Side-chain requirements of a nanobody directed at a clostridial UPF0102 protein

The site on UPF0102 protein SAMEA3545267_01512, from Clostridia, poses a problem of mixed chemistry. Leucine, isoleucine and phenylalanine side chains lie among charged residues and exposed backbone, so a binder must cover nonpolar surface while leaving nearby polar groups with partners or access to water. The binder is a 115-residue nanobody, and residues are numbered sequentially along each chain. All structures, and all gains and losses in binding, are computed rather than measured.

Target sequence: MSDRLSRGKLGEDITADYLCKNDFEVVARNYHSRYGEIDIIAKNSEFIAFVEVKARNEKALERPAAAVTSAKRRKIIQTALIFLSEFEYDLQPRFDVCEITIDNRTNMLIELNYIENAFDTEGFL

Starting nanobody: QLQLVESGGGLVQAGGSMRLSCAASRNIRYVSMGWHRQAPGKQRELVAKILFDTTVYADSVKGRFTISRDNTKNTVYLQMNSLKVEDTAVYYCAADVPLEIAEYWGQGTQVTVSS

The nanobody meets the site through its three binding loops, CDR1, CDR2 and CDR3. Each variant swaps binder residues in the template, meaning the best design so far, and is compared with it.

1. S32R replaces a CDR1 serine that only grazes target L125. For this variant, we'd expect binding on par with the template's, and the swap is not kept. The arginine lies against target F124 and L125 and hydrogen bonds to the F124 backbone, but it also approaches target R74. Repulsion between the positive charges may cancel the added contacts.

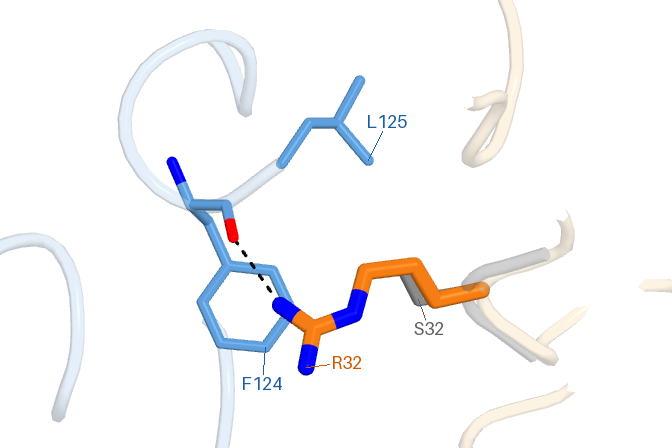
S32R beside target F124 and L125, with the old side chain gray, the new one orange and target residues blue. These views use one predicted model apiece and draw its polar contacts as dashes; the text counts only contacts that most of the models share.

2. Y30M exchanges a CDR1 tyrosine that rests on target L84 and hydrogen bonds to the backbone of target Y89. Computed against the template, the outcome is negative for binding, so the tyrosine stays. No reliable bound structure emerges. A flexible methionine, although nonpolar, may be a poor substitute for a flat, rigid ring.

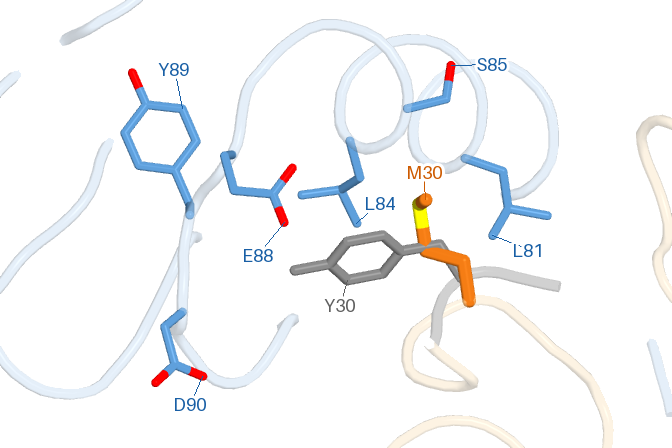
Y30M with target L84, S85 and Y89.

3. Y30E puts a carboxylate in place of the same tyrosine, next to target L84 and Y89. This yields a binder predicted to grip the target far less firmly than the template does, and it is dropped. Its placement is uncertain, but a charge would plausibly be costly against leucine and near the acidic target residues E88 and D90.

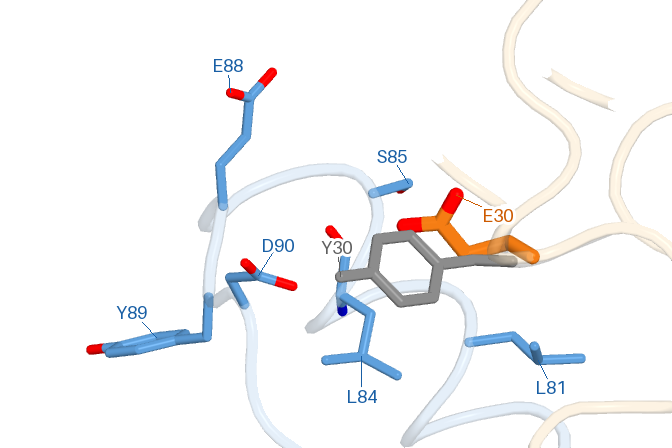
Y30E with target L84, E88 and D90.

4. Y30F removes only the hydroxyl, from a residue that contacts target L84 and the Y89 backbone. Modelled recognition of the target is about equal to that of the template, which is retained. Phenylalanine loses the hydrogen bond but still covers L84, suggesting that the ring supplies most of what tyrosine contributes here.

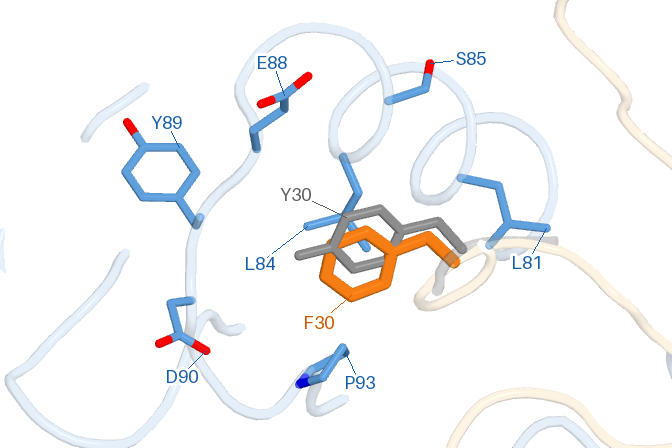
Y30F with target L84, Y89 and P93.

5. L99A shortens a CDR3 leucine that leans on target I82 and bonds through its backbone to target R34. The swap is predicted to favor complex formation, and this variant becomes the template. Alanine makes only glancing contact with target R34, I82 and S85, while binder P98 now reaches target L81. The smaller side chain may let the loop settle closer to the helix.

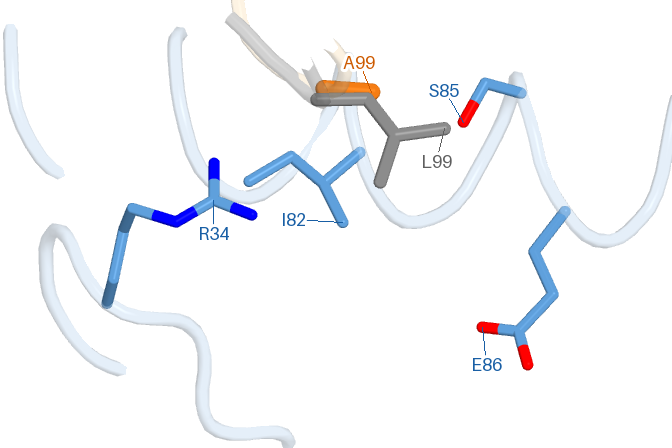
L99A with target R34, I82 and S85.

6. R29Y replaces a CDR1 arginine that forms a salt bridge with target D90 and a hydrogen bond to the backbone of target L91. We'd expect binding much like the template's, and the arginine stays. Tyrosine keeps the backbone bond and lies against target P93, which may compensate for the lost charge pair.

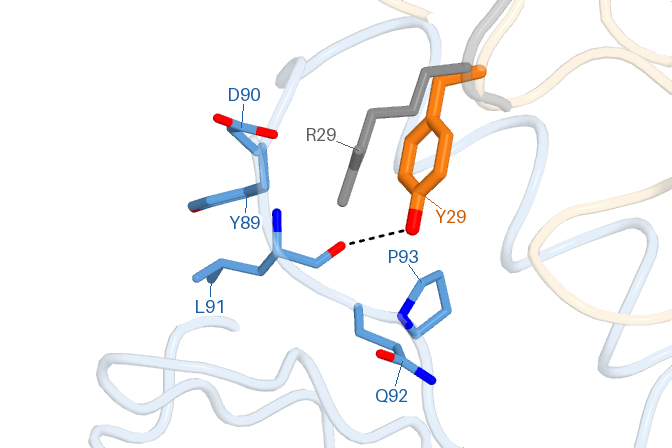
R29Y with target D90, L91 and P93.

7. L51E alters a CDR2 leucine that sits among target L81, T121, F124 and L125, with a backbone hydrogen bond to T121. The computed outcome against the template is strongly negative for binding, and the swap is discarded. The variant cannot be placed with confidence. A likely cause is the cost of stripping water from a carboxylate in largely nonpolar surroundings.

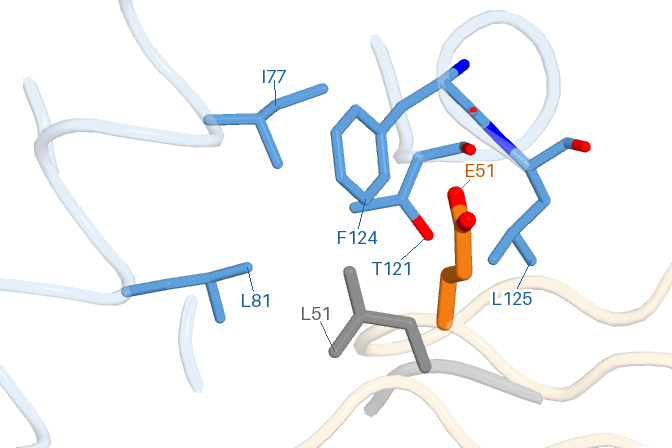
L51E laid onto the earlier design's pose, with target L81, T121, F124 and L125.

8. L51F and F52R change that leucine together with the adjacent phenylalanine, which contacts target L81, L84, P93, F95 and T121. The pair yields a binder expected to hold the target much less firmly than the template, and neither swap is kept. There is no dependable model of its contacts. Charge in the hydrophobic patch, crowding at binder position 51, or both could be responsible.

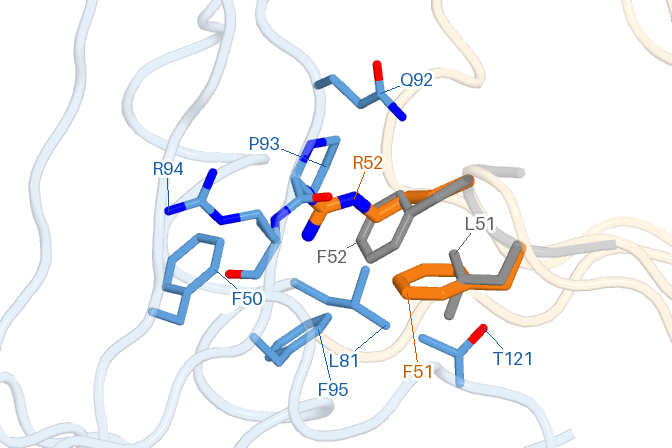
L51F and F52R laid onto the earlier design's pose, with target L81, P93, F95 and T121.

9. S32P and I101D replace the CDR1 serine that skims target L125 and a CDR3 isoleucine that rests on target R34. Predicted recognition is greatly improved over the template, and both swaps are carried forward. Proline meets target L81, aspartate only brushes target R34 and Y35, and binder P98 loses its backbone bond to Y35. Proline may add nonpolar contact and stiffen its loop, while aspartate may suit the positive charge of R34, but their contributions are not separated.

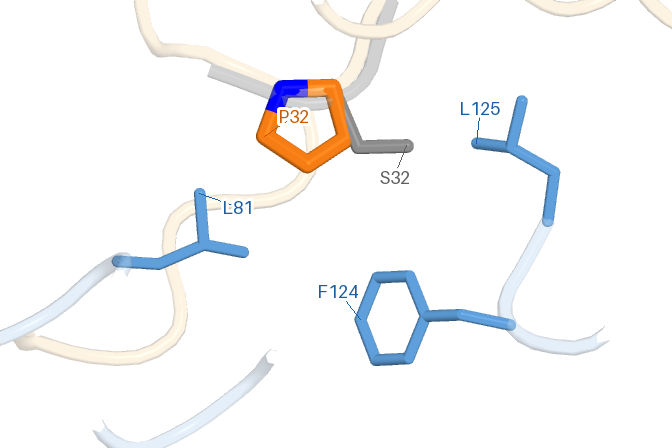
S32P with target L81, F124 and L125.

10. T54S and P98V change CDR2 and CDR3 together. The threonine hydrogen bonds to target T121 and also touches E122 and L125, while the proline contacts target L81 and bonds through its backbone to target R34. In the model, the pair favors complex formation, and both swaps enter the template. Serine gives up L125 but adds bonds to the backbone of T121 and E122. Valine keeps the proline's contacts and extends to target Q78 and I82. Either the added hydrogen bonding or the fuller coverage of the helix could explain the gain.

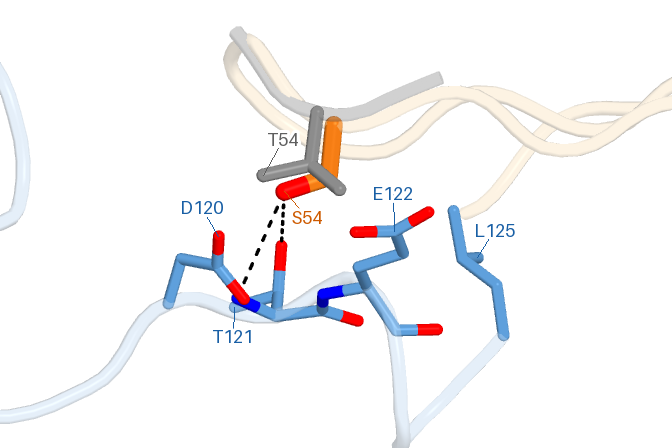
T54S with target T121, E122 and L125.

11. Y30I accompanies L51W. The tyrosine now touches target L84, Y89 and P93 and bonds to the backbone of Y89 and L91, and the leucine still sits among target L81, T121, F124 and L125. We'd expect binding far weaker than the template's, so the variant is set aside. Isoleucine contacts target L84 and S85 without those hydrogen bonds, and tryptophan spreads onto target L84, P93 and F95. Binder F52 loses target L81, and binder R29 loses its packing against target D90 and its bond to target L91. The bulky indole may compete with F52 for space, though the missing tyrosine could matter as much.

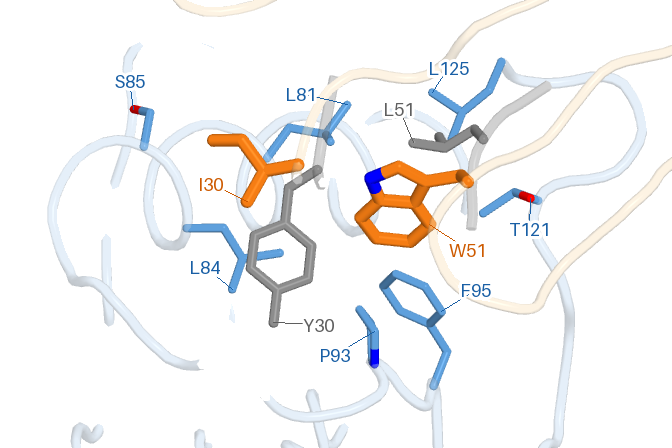
L51W and Y30I with target L81, L84, P93 and F95.

12. Y30K and K49N replace the same tyrosine and a CDR2 lysine that lies against target L125. Computed against the template, the outcome is sharply negative for binding, and neither is adopted. The new lysine contacts target L84 and bonds to its backbone, and asparagine does likewise at L125. Binder R29 again loses contacts with target D90 and L91, and binder F52 leaves target F95. The new bonds apparently fail to repay these wider losses.

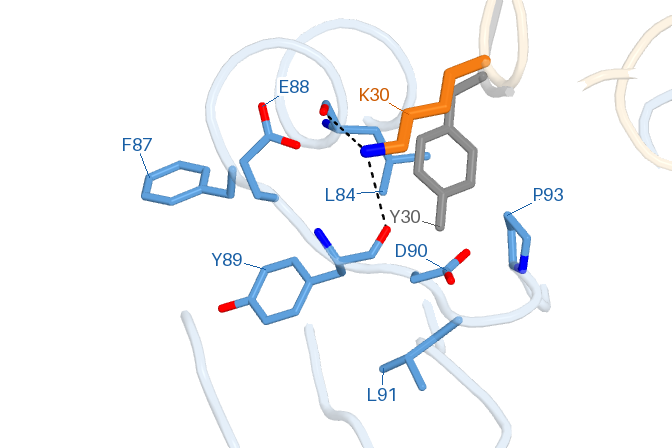
Y30K with target L84, Y89, D90 and L91.

13. Y30K alone removes the ring from target L84, Y89 and P93 while leaving binder K49 intact. The resulting binder is predicted to grip less firmly than the template and is not kept. Lysine again engages only L84, and binder F52 again loses target F95, so the ring may help seat the neighboring loop. The penalty is smaller than in the preceding variant, suggesting that K49N adds a cost in that combination.

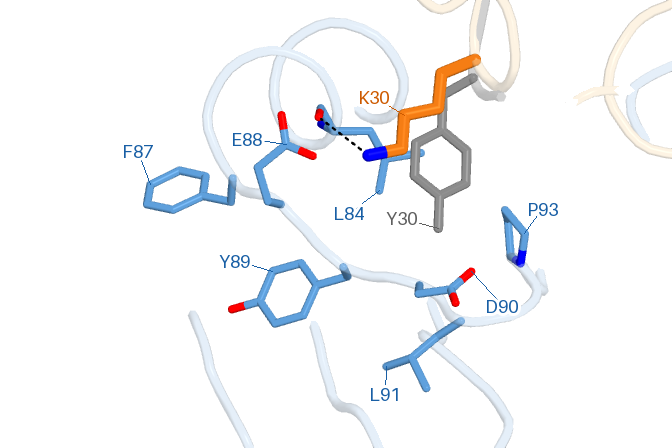
Y30K with target L84, Y89 and P93.

14. I50A and D53N alter a CDR2 isoleucine in marginal contact with target L125 and an aspartate hydrogen bonded to target Q92. Modelled recognition roughly matches that of the template, which stands. Alanine remains at the fringe of L125, and asparagine only grazes Q92. Neither the larger side chain nor the hydrogen bond appears essential, although opposing effects could be hidden in the pair.

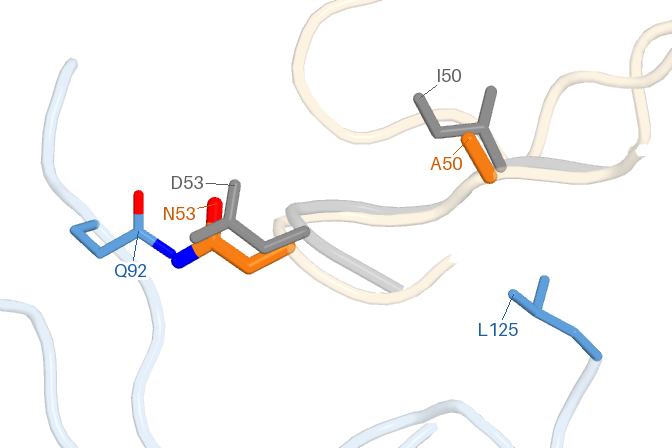
D53N and I50A with target Q92 and L125.

15. R29Y and S54G replace the arginine that engages target D90 and L91 and the serine bonded to target T121 and E122. Together they are predicted to disfavor complex formation strongly, and both are dropped. Tyrosine finds no lasting contact, and glycine merely skirts target L125. Because R29Y is neutral in an earlier template, the lost hydroxyl or glycine's flexibility is a plausible cause, but loosening both loops at once may also matter.

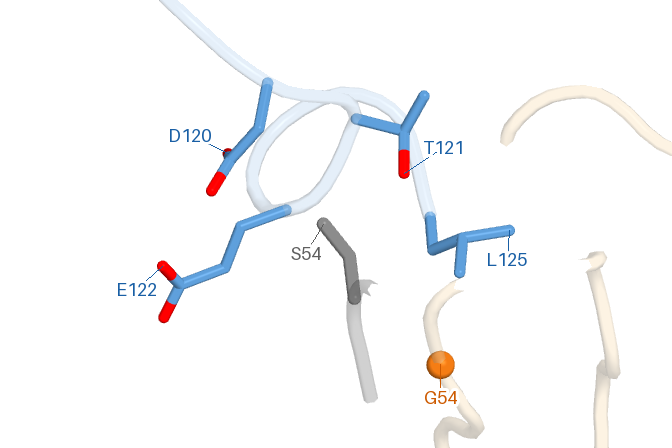
S54G with target T121, E122 and L125.

16. S54T and D101G restore threonine at the position bonded to target T121 and E122 and remove the aspartate lying loosely by target R34 and Y35. Expected binding is level with the template's, so nothing is carried forward. Threonine bonds to T121 and regains target L125 but lacks serine's bonds to the target backbone, and binder L51 loses its own bond to T121. Glycine scarcely reaches R34. The contacts do not explain why these losses cost so little.

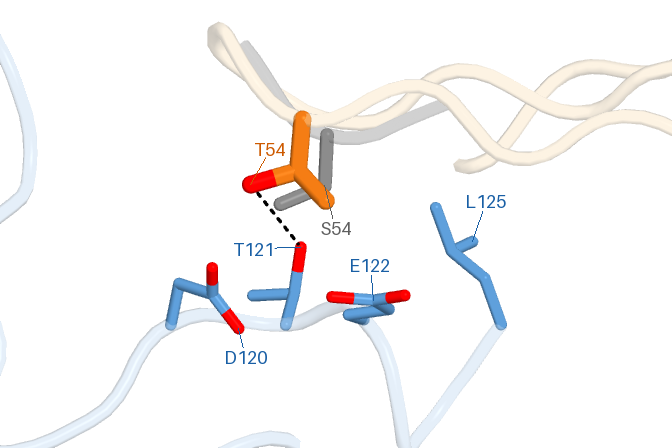
S54T with target T121, E122 and L125.

17. V98D replaces the CDR3 valine that covers target Q78, L81 and I82 and bonds through its backbone to target R34. The computed outcome is strongly negative for binding relative to the template, and valine is retained. Aspartate preserves the backbone bond but loses the packing against the helix. Its short, charged side chain probably suits this nonpolar surface poorly, even with R34 nearby.

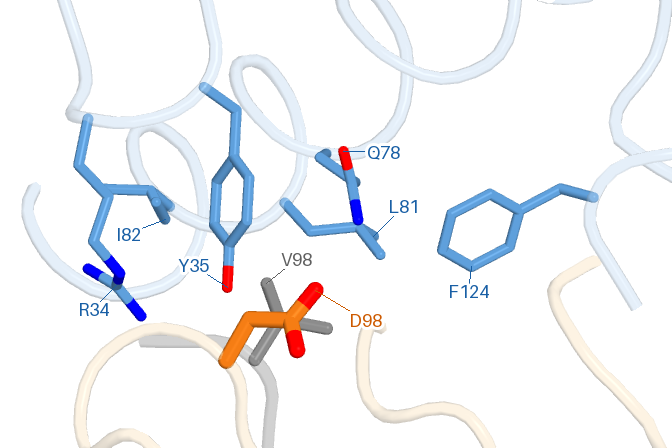
V98D with target R34, Q78, L81 and I82.

The best design overall is variant 10, which carries S32P, T54S, P98V, L99A and I101D. It is predicted to bind far better than the starting nanobody, and its interface is modelled with confidence.

Final sequence: QLQLVESGGGLVQAGGSMRLSCAASRNIRYVPMGWHRQAPGKQRELVAKILFDSTVYADSVKGRFTISRDNTKNTVYLQMNSLKVEDTAVYYCAADVVAEDAEYWGQGTQVTVSS

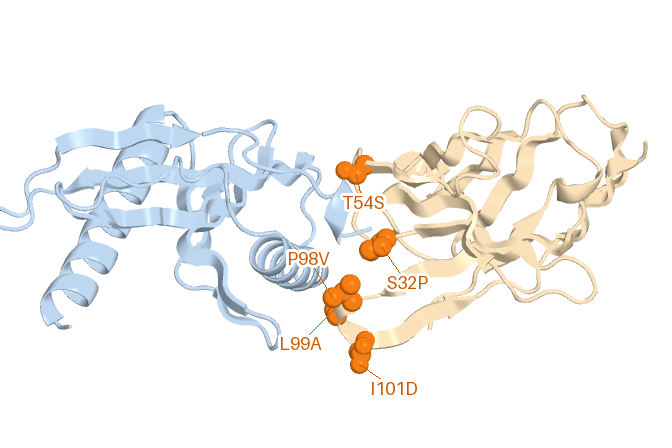
The whole final complex, with the target pale blue, the binder pale orange and side chains that differ from the start as orange spheres.

The predictions favor a nonpolar center built around target L81, which binder P32, L51, F52 and V98 all contact. Beside it they favor an aromatic ring at binder position 30, against target L84; phenylalanine matches tyrosine in the starting design. A small residue is preferred at binder position 99, where alanine outperforms leucine and rests on target I82 in the final model. The gains from P32 with D101, and from S54 with V98, are supported only as pairs.

At the polar rim, the predictions favor a small hydroxyl-bearing side chain at binder position 54, facing target T121, and support keeping binder K49 against target L125. Binder positions 29, 50, 53 and 101 appear more tolerant, depending on the accompanying swaps. The models argue against charged residues at binder positions 30, 51 and 98, and against losing the ring at 30. On the less direct evidence of paired swaps, they also discourage large aromatics at 51, arginine at 52 and glycine at 54.